# Designing a minibinder for peptide-methionine (R)-S-oxide reductase

The target is peptide-methionine (R)-S-oxide reductase from Panagrolaimidae.

Target sequence: MSEAKEIPYEKSALERLGKKDVKEVTDEEWKSVLTPHEYEITRKAGTELPNTGNYNLTFNPGKYTCKCCGTELFVSDAKFRTKCGWPAFGESVGKDLNIIRLPCFKKDYERTEIRCKICDAHLGHVFQEDNTPTGERYCVNSCAIDFKDETPSS

Starting binder sequence: LPYQEIDRLVESGKLKNQDQKKVIKWLIENSDIIANEFYAKVGIDLGNYEKLERQLMEAYKEYARKEFPDISDKDIDEAVEFFMRNQGP

Structure prediction before any mutation:
Amino acid sequence: MSEAKEIPYEKSALERLGKKDVKEVTDEEWKSVLTPHEYEITRKAGTELPNTGNYNLTFNPGKYTCKCCGTELFVSDAKFRTKCGWPAFGESVGKDLNIIRLPCFKKDYERTEIRCKICDAHLGHVFQEDNTPTGERYCVNSCAIDFKDETPSS
Amino acid sequence: LPYQEIDRLVESGKLKNQDQKKVIKWLIENSDIIANEFYAKVGIDLGNYEKLERQLMEAYKEYARKEFPDISDKDIDEAVEFFMRNQGP
């Protein structure tokens, strides 16, 4: 009947708070529902250590959504293998439909920060990448995203 | 840390010399392997993240000393510390 629509997924922080409008979420509410690590990365733009995340070697078909608000950010077809130590994507859903780019001056060289357009969660940065069809690499903190596995049951 | 930034960082004075540049380029190519070997040995404890970060940095220094016996400990340490604070997604 609707069995194909019951694919398991991780509930976003917004869903776990029981809210529908990100504008209604206070910083303390984010802190209460996110792990300390998730909060530090997504709300305070902290840096994830390389190779500590869940998705570096995940290539199953599916969607990657914002940890905080659940909006779709990347699809598995855009994911590619790198040595950088974080999940990497060659393009975003809808050519930054749900992603904002910001200049970032926190390190000894300039980067382009990417954030979720809906809830302002820090995701990571986008870099020039010669080896992708788009010429870009979205490098994303693992804990800033969730994966909705869409592998067909056979 | 993109390769194309390394020469600019030397020219701007943020990297002090060619030995540090050499260590940084080597870390870009090898840090993935080193980190994975380190985590296999000690595990990943996100509850003590600051300790994990310090231990990873010391692992990079240890490997770099073995790779570059003719580079001073000071230049290796500074290059690794520079790499650590400038790596990230």

All structures and binding outcomes here are computed predictions rather than measurements.

## Trial 1

How does the starting binder respond to Leu52Phe/Glu53Trp/Gly88Asp?

Result: These changes are predicted to destabilize the complex, so the starting design remains the running best. In helix 3, both new rings keep contact with target Leu49, and Trp53 also reaches target Pro50. In the binder's C-terminal loop, Gly88 only grazes the surface, whereas Asp88 hydrogen-bonds to target Thr47 and forms a salt bridge with target Arg111. Hydrogen bonds lost at binder Asn36 and Asn86 may outweigh these gains.

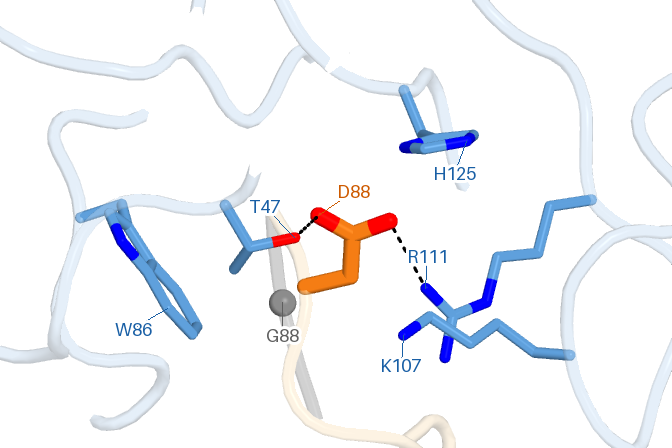
Gly88Asp, with the old residue gray, the new one orange, and target residues including Thr47, Lys107 and Arg111 blue. Here and below, any dashes link polar atoms that lie close in one sampled model; the text goes by what most predictions agree on, which may be fewer bonds.

## Trial 2

What does Ala35Leu/Ile44Ser do to the running best?

Result: Predicted stability is essentially unchanged, and neither change is kept. In helix 2, Leu35 rests against target Pro50 and Asn51, where alanine only skims the latter, but binder Asp32 and Asn36 lose their hydrogen bonds to Asn51. The small loop serine gives up isoleucine's contact with target Thr52, which binder Leu46 picks up. Gains and losses appear to cancel.

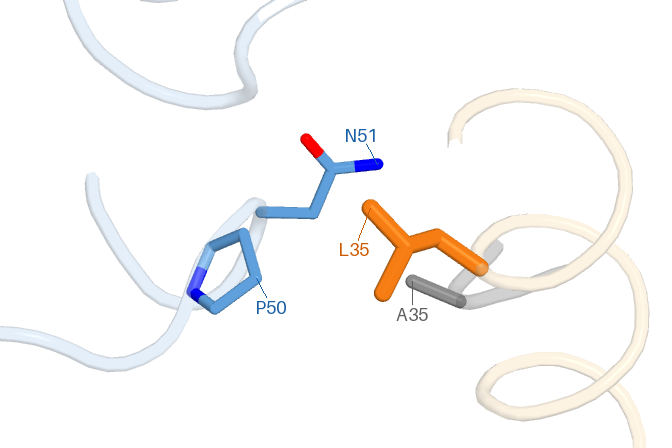
Ala35Leu beside target Pro50 and Asn51.

## Trial 3

How does Glu29Arg/Tyr39Leu/Pro89Lys compare with the running best?

Result: The set is predicted to destabilize the complex greatly and is discarded. No reliable bound arrangement emerges, so the new contacts are unknown. Beforehand, Glu29 in helix 2 only brushes target Lys83, while Tyr39 hydrogen-bonds to the backbone of target Pro50. The binder's terminal Pro89 nestles against target Trp86, Cys139, Val140 and Asn141. Losing the tyrosine hydroxyl, or putting a charge where the proline ring sits, could each be costly.

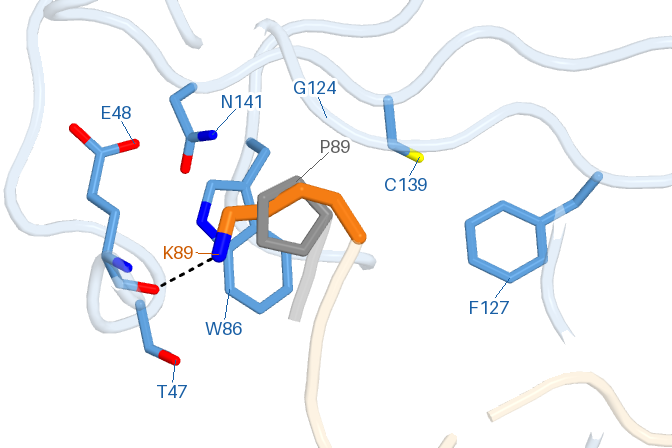
Pro89Lys with target residues including Trp86, Cys139 and Asn141.

## Trial 4

What follows from Tyr49Ser/Pro89Ile in the binder?

Result: Strong destabilization of the complex is predicted, and the running best stands. Tyr49 in helix 3 lies against target His37, Glu48 and Leu49 and hydrogen-bonds to the Leu49 backbone; the much shorter serine hardly reaches the target. Ile89 retains proline's packing but trades backbone hydrogen bonds with target Arg111 and His125 for one with Thr47. Either change could be responsible.

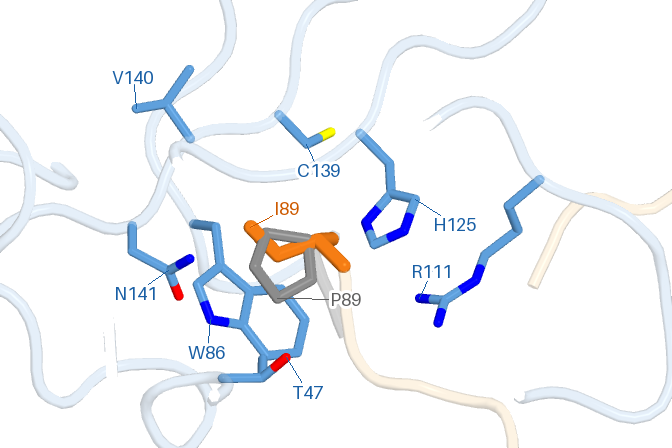
Pro89Ile among target residues including Thr47, Trp86, Arg111 and His125.

## Trial 5

Does Leu56Gln/Asn86Met help or hinder the running best?

Result: The pair is predicted to destabilize the complex and is dropped. Leu56 in helix 3 covers the nonpolar ring of target Pro50, which polar glutamine scarcely meets. In helix 4, Met86 still touches target Asp108 but cannot reproduce asparagine's hydrogen bonds to its side chain and backbone. Binder Lys14 also loses its salt bridge to Asp108, so both sites seem less well matched.

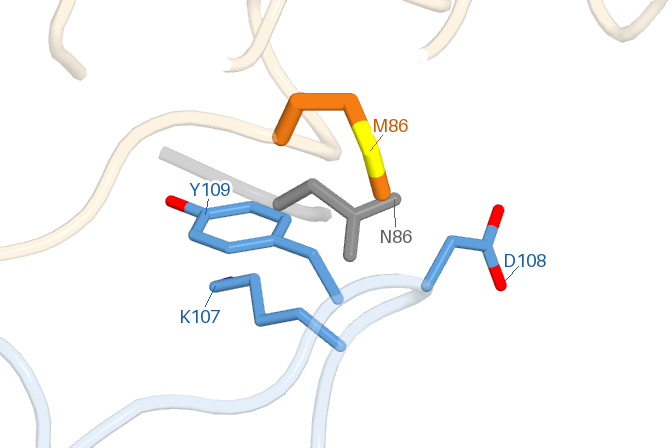
Asn86Met next to target Lys107, Asp108 and Tyr109.

## Trial 6

How does the binder fare with Gln4Thr/Asn86Lys/Pro89Leu?

Result: Relative to the running best, this is predicted to destabilize the complex severely, and nothing is kept. Lys86 replaces asparagine's hydrogen bonds with a salt bridge to target Asp108, while binder Pro2, Glu5 and Leu9 lose contacts with target Asp108 or Tyr109. A looser hold on this target loop may explain the decline. Leu89 preserves proline's contacts, and binder position 4 stays unengaged, so their own contacts offer no explanation.

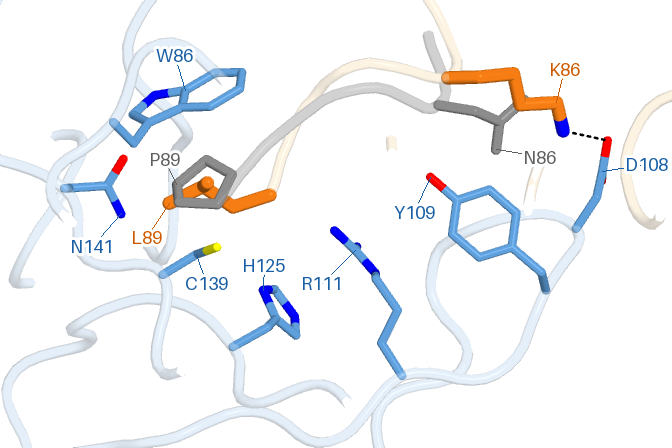
Pro89Leu and Asn86Lys with target residues including Trp86, Asp108, Tyr109 and Cys139.

## Trial 7

What is the effect of Asn36Glu/Leu56Gln on the running best?

Result: Together they are predicted to destabilize the complex, so both are set aside. Glu36 in helix 2 loses asparagine's hydrogen bond to target Asn51, and binder Asp32 lets go of Asn51 too, while gaining a salt bridge with target Lys83. Gln56 again fails to cover target Pro50. Its presence in two setbacks suggests that this spot prefers a nonpolar side chain, though neither trial isolates it.

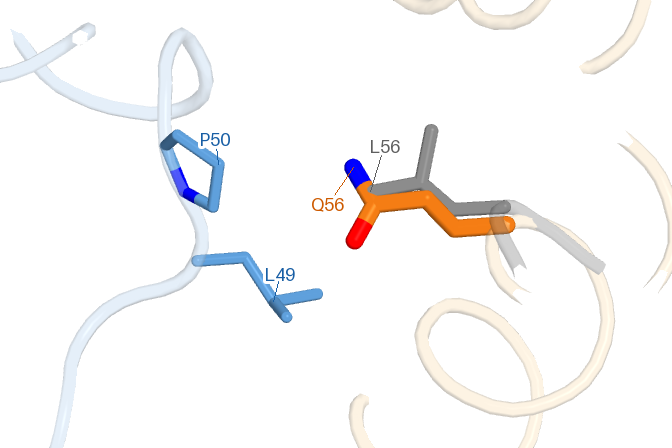
Leu56Gln facing target Leu49 and Pro50.

## Trial 8

What happens when the binder carries Ala35Gly/Tyr39Glu/Glu53Leu?

Result: The complex is predicted to be destabilized, leaving the running best in place. Glu39 loses tyrosine's packing against target Asn51 and Thr52 and its hydrogen bond to Pro50. Gly35 makes no lasting contact and may loosen helix 2, where Asp32 loses its hydrogen bonds to target Asn51. Leu53 meets target Leu49 as glutamate does, making helix 2 the likelier source of trouble.

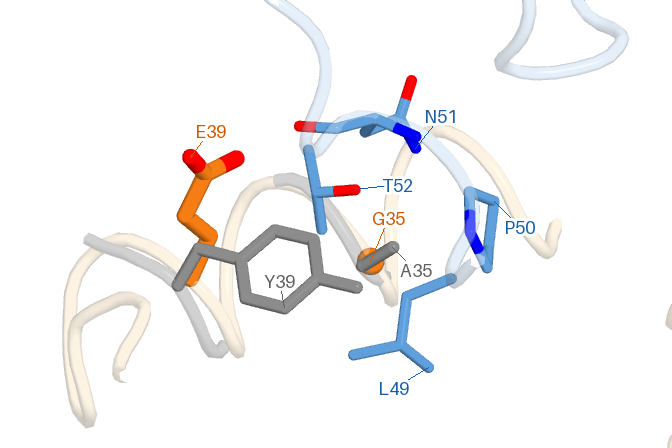
Tyr39Glu and Ala35Gly along target Leu49, Pro50, Asn51 and Thr52.

## Trial 9

Where does Leu1Glu/Tyr39Asp stand against the running best?

Result: It is predicted to destabilize the complex and is not adopted. Short, charged Asp39 only brushes target Asn51, probably a poor substitute for a broad aromatic ring. At the binder's N-terminus, Glu1 exchanges leucine's packing against target Tyr109 for a backbone hydrogen bond to target Glu129. Binder Pro2 and Tyr3 find new contacts, but Lys14 parts from target Asp108.

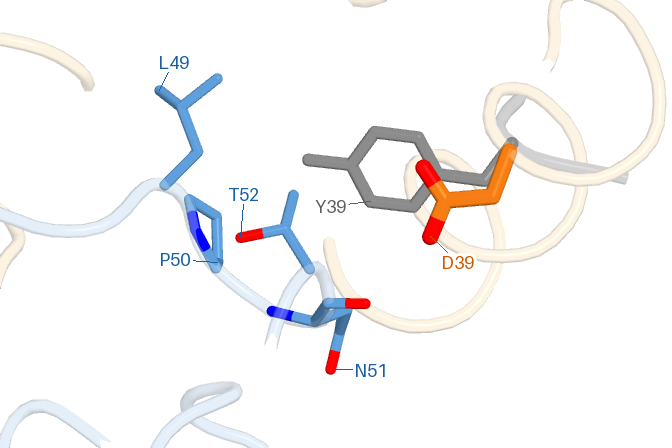
Tyr39Asp near target Pro50, Asn51 and Thr52.

## Trial 10

How does Arg8Lys/Gly88Trp affect the running best?

Result: Destabilization of the complex is predicted, and neither change carries forward. Lys8 in helix 1 loses arginine's faint contact with target Asp108 and Tyr109. The new tryptophan covers far more than glycine, including target Cys84, Trp86, Phe127, Arg137 and Cys139. However, binder Asn86 leaves target Lys107, and binder Gln87 leaves target Pro50, suggesting that the added bulk displaces its neighbors.

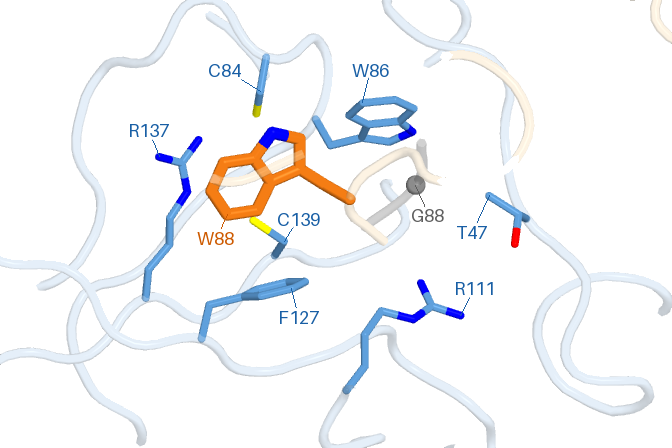
Gly88Trp amid target residues including Cys84, Trp86, Phe127 and Arg137.

## Trial 11

What comes of Leu46Lys/Tyr49Gln in the binder?

Result: The pair is predicted to stabilize the complex and enters the running best. Loop residue Leu46 only skims target His37, whereas Lys46 lies along target Thr52 and hydrogen-bonds to its backbone and to target Asn54. Gln49 sheds some of tyrosine's contacts but still meets target Leu49 and hydrogen-bonds to His37, unlike the earlier serine. Long polar side chains seem to suit this edge, although the credit cannot be divided.

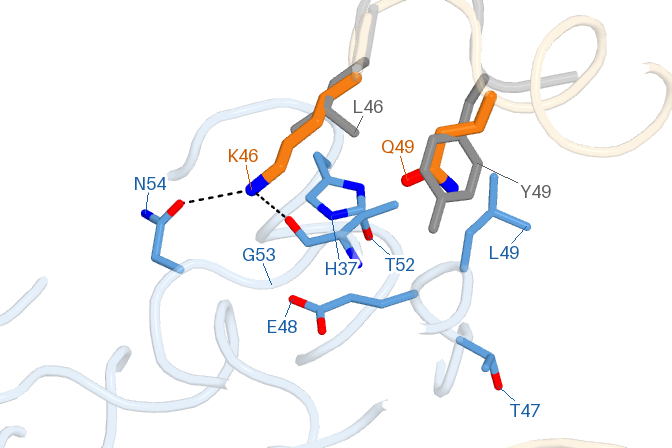
Tyr49Gln and Leu46Lys with target residues including His37, Leu49, Thr52 and Asn54.

## Trial 12

How does the updated running best respond to Leu52Phe/Leu56Glu/Tyr60Phe?

Result: These helix 3 changes are predicted to destabilize the complex sharply and are rejected. Phe52 keeps leucine's contact with target Leu49, but Glu56 abandons target Pro50, and Phe60 loses tyrosine's light touch on that same ring. A charge facing this nonpolar patch is a plausible cause, consistent with both trials of glutamine at binder position 56.

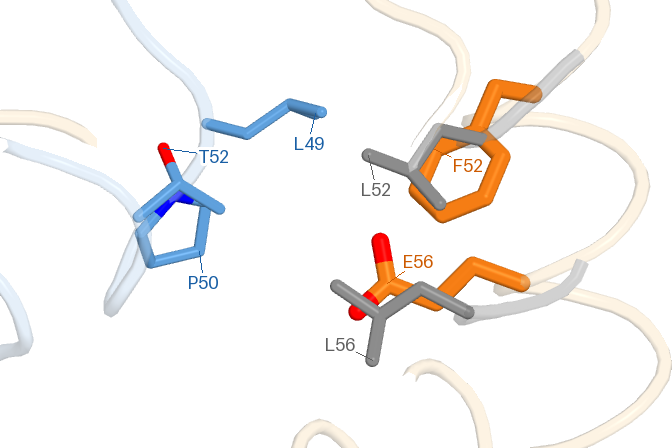
Leu52Phe and Leu56Glu opposite target Leu49, Pro50 and Thr52.

## Trial 13

Does Glu5Pro/Lys46Arg help or hinder the running best?

Result: It is predicted to destabilize the complex, so binder Glu5 and Lys46 stay. Arg46 swaps lysine's hydrogen bonds for one to the backbone of target Gly53. Pro5 still touches target Tyr109, but proline lacks a backbone NH and may reshape the start of helix 1. The whole binder shifts, with Leu1, Pro2 and Leu9 losing contacts, so the cause is hard to localize.

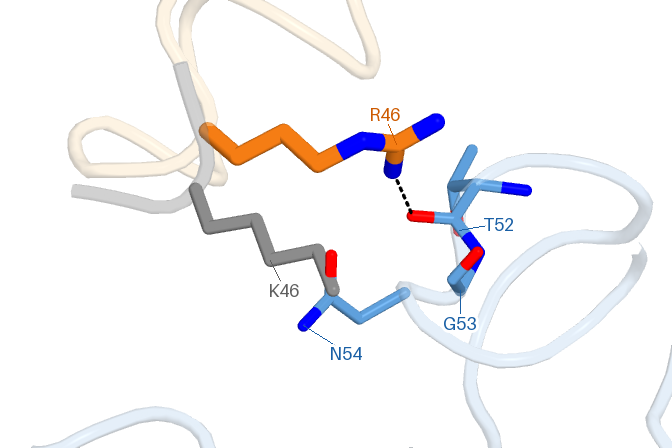
Lys46Arg by target Thr52, Gly53 and Asn54, with the old binder overlaid on the new pose.

## Trial 14

What does Tyr3Phe/Leu15Tyr do to the running best?

Result: Stabilization of the complex is predicted, and both loop changes carry forward. Binder Tyr3 has no persistent contact, but Phe3 settles against target Cys84 and Trp86, perhaps because a ring without a hydroxyl better suits these largely nonpolar groups. Nearby, binder Pro2 moves from target Tyr109 to Lys83, and binder Gln4 gains a hydrogen bond to target Glu129. Neither leucine nor tyrosine at position 15 engages the target steadily, so any contribution there is probably indirect.

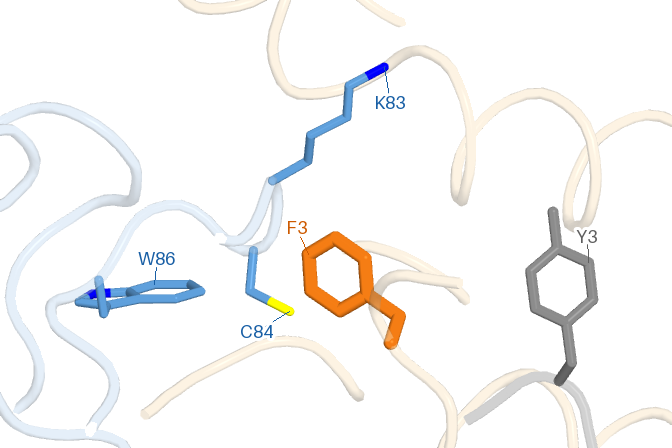
Tyr3Phe by target Lys83, Cys84 and Trp86, with the old binder overlaid on the new pose.

## Trial 15

How does Leu9Tyr/Gln87Ile compare with the running best?

Result: The pair is predicted to destabilize the complex greatly and is dropped. Leu9 in helix 1 rests against target Asp108 and Tyr109, while Tyr9 holds neither. In the C-terminal loop, Ile87 keeps glutamine's contact with target Trp86 and adds Pro50, but the backbone hydrogen bond to target Lys107 disappears. The binder's N-terminus also rearranges, with Gln4 losing contacts to target Glu129 and Asp130, which may add to the cost.

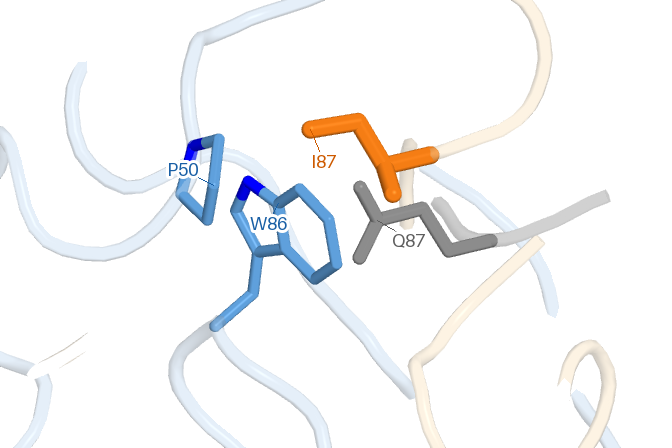
Gln87Ile beside target Pro50 and Trp86.

## Trial 16

What follows from Phe3Leu/Glu5Gln/Gly88Ala in the binder?

Result: The complex is predicted to be strongly destabilized, and the running best holds. Binder Glu5 lies against target Tyr109 and Phe127 and forms a salt bridge with Arg137; neutral glutamine loses that bridge and most of the packing. Leu3 touches target Lys83 and Cys84 but misses Trp86. Ala88, like glycine, makes only glancing contacts, so the lost charge pair and aromatic contact are the more visible explanations.

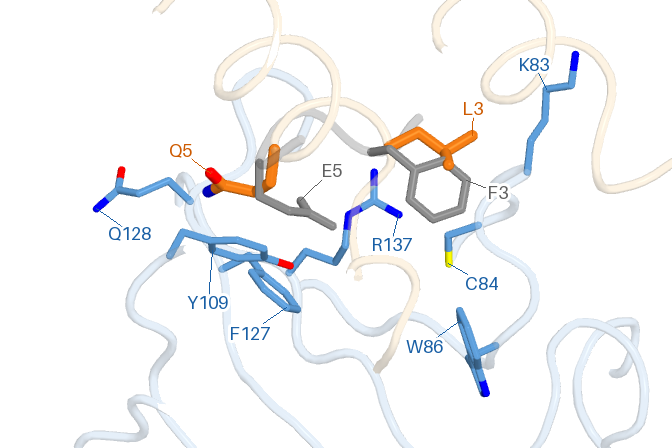
Glu5Gln and Phe3Leu with target residues including Cys84, Trp86, Phe127 and Arg137.

## Trial 17

What is the effect of Asp7Tyr/Leu9Phe/Gln87Ile on the running best?

Result: The set is predicted to stabilize the complex, and all three changes are kept. Phe9 preserves leucine's contacts with target Asp108 and Tyr109, which binder Phe82 and Ile6, respectively, now also touch. Ile87 again spans target Pro50 and Trp86, this time retaining the backbone hydrogen bond to Lys107. Tyr7 in helix 1, like aspartate, has no lasting target contact. Since trial 15 also contains Ile87, the difference between them lies in phenylalanine versus tyrosine at position 9, in Tyr7, or in both.

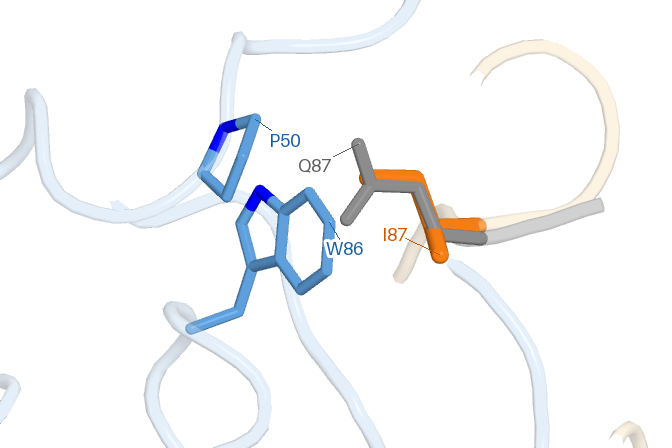
Gln87Ile with target Pro50 and Trp86.

## The final design

The overall best carries Tyr3Phe/Asp7Tyr/Leu9Phe/Leu15Tyr/Leu46Lys/Tyr49Gln/Gln87Ile. Together these changes are predicted to stabilize the complex greatly relative to the start, and the interface is modelled with confidence.

Final binder sequence: LPFQEIYRFVESGKYKNQDQKKVIKWLIENSDIIANEFYAKVGIDKGNQEKLERQLMEAYKEYARKEFPDISDKDIDEAVEFFMRNIGP

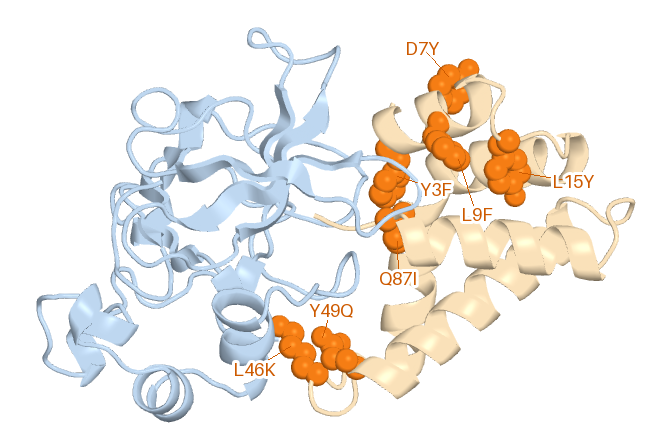
The whole final complex, with the target pale blue, the binder pale orange, and side chains that differ from the start as orange spheres.

## What this target wants from a binder

Because every trial combines changes, preferences at single positions are inferences.

Along target Leu49 to Thr52, the predictions favor nonpolar packing bordered by hydrogen bonds. The binder supplies leucines at 52 and 56, an aromatic hydrogen-bond donor in Tyr39, and polar Asp32 and Asn36 for target Asn51. Binder Lys46 paired with Gln49 suits the edge.

Around target Trp86, they favor nonpolar binder residues Phe3, Ile87 and Pro89, with glycine left at 88. Ile87 succeeds only alongside Tyr7 and Phe9 in these trials. Target Asp108 and Tyr109 are best served by a nonpolar side chain at binder position 9 and hydrogen-bonding Asn86. Binder Arg85 and Glu5 provide opposite charges for target Asp108 and Arg137, respectively.

The predictions disfavor designs that replace binder Pro89, Tyr39, Asn86 or Glu5, enlarge Gly88, or put a polar or charged side chain at 56. They also caution against judging a change by its own new contacts, since these can come with losses elsewhere in the interface.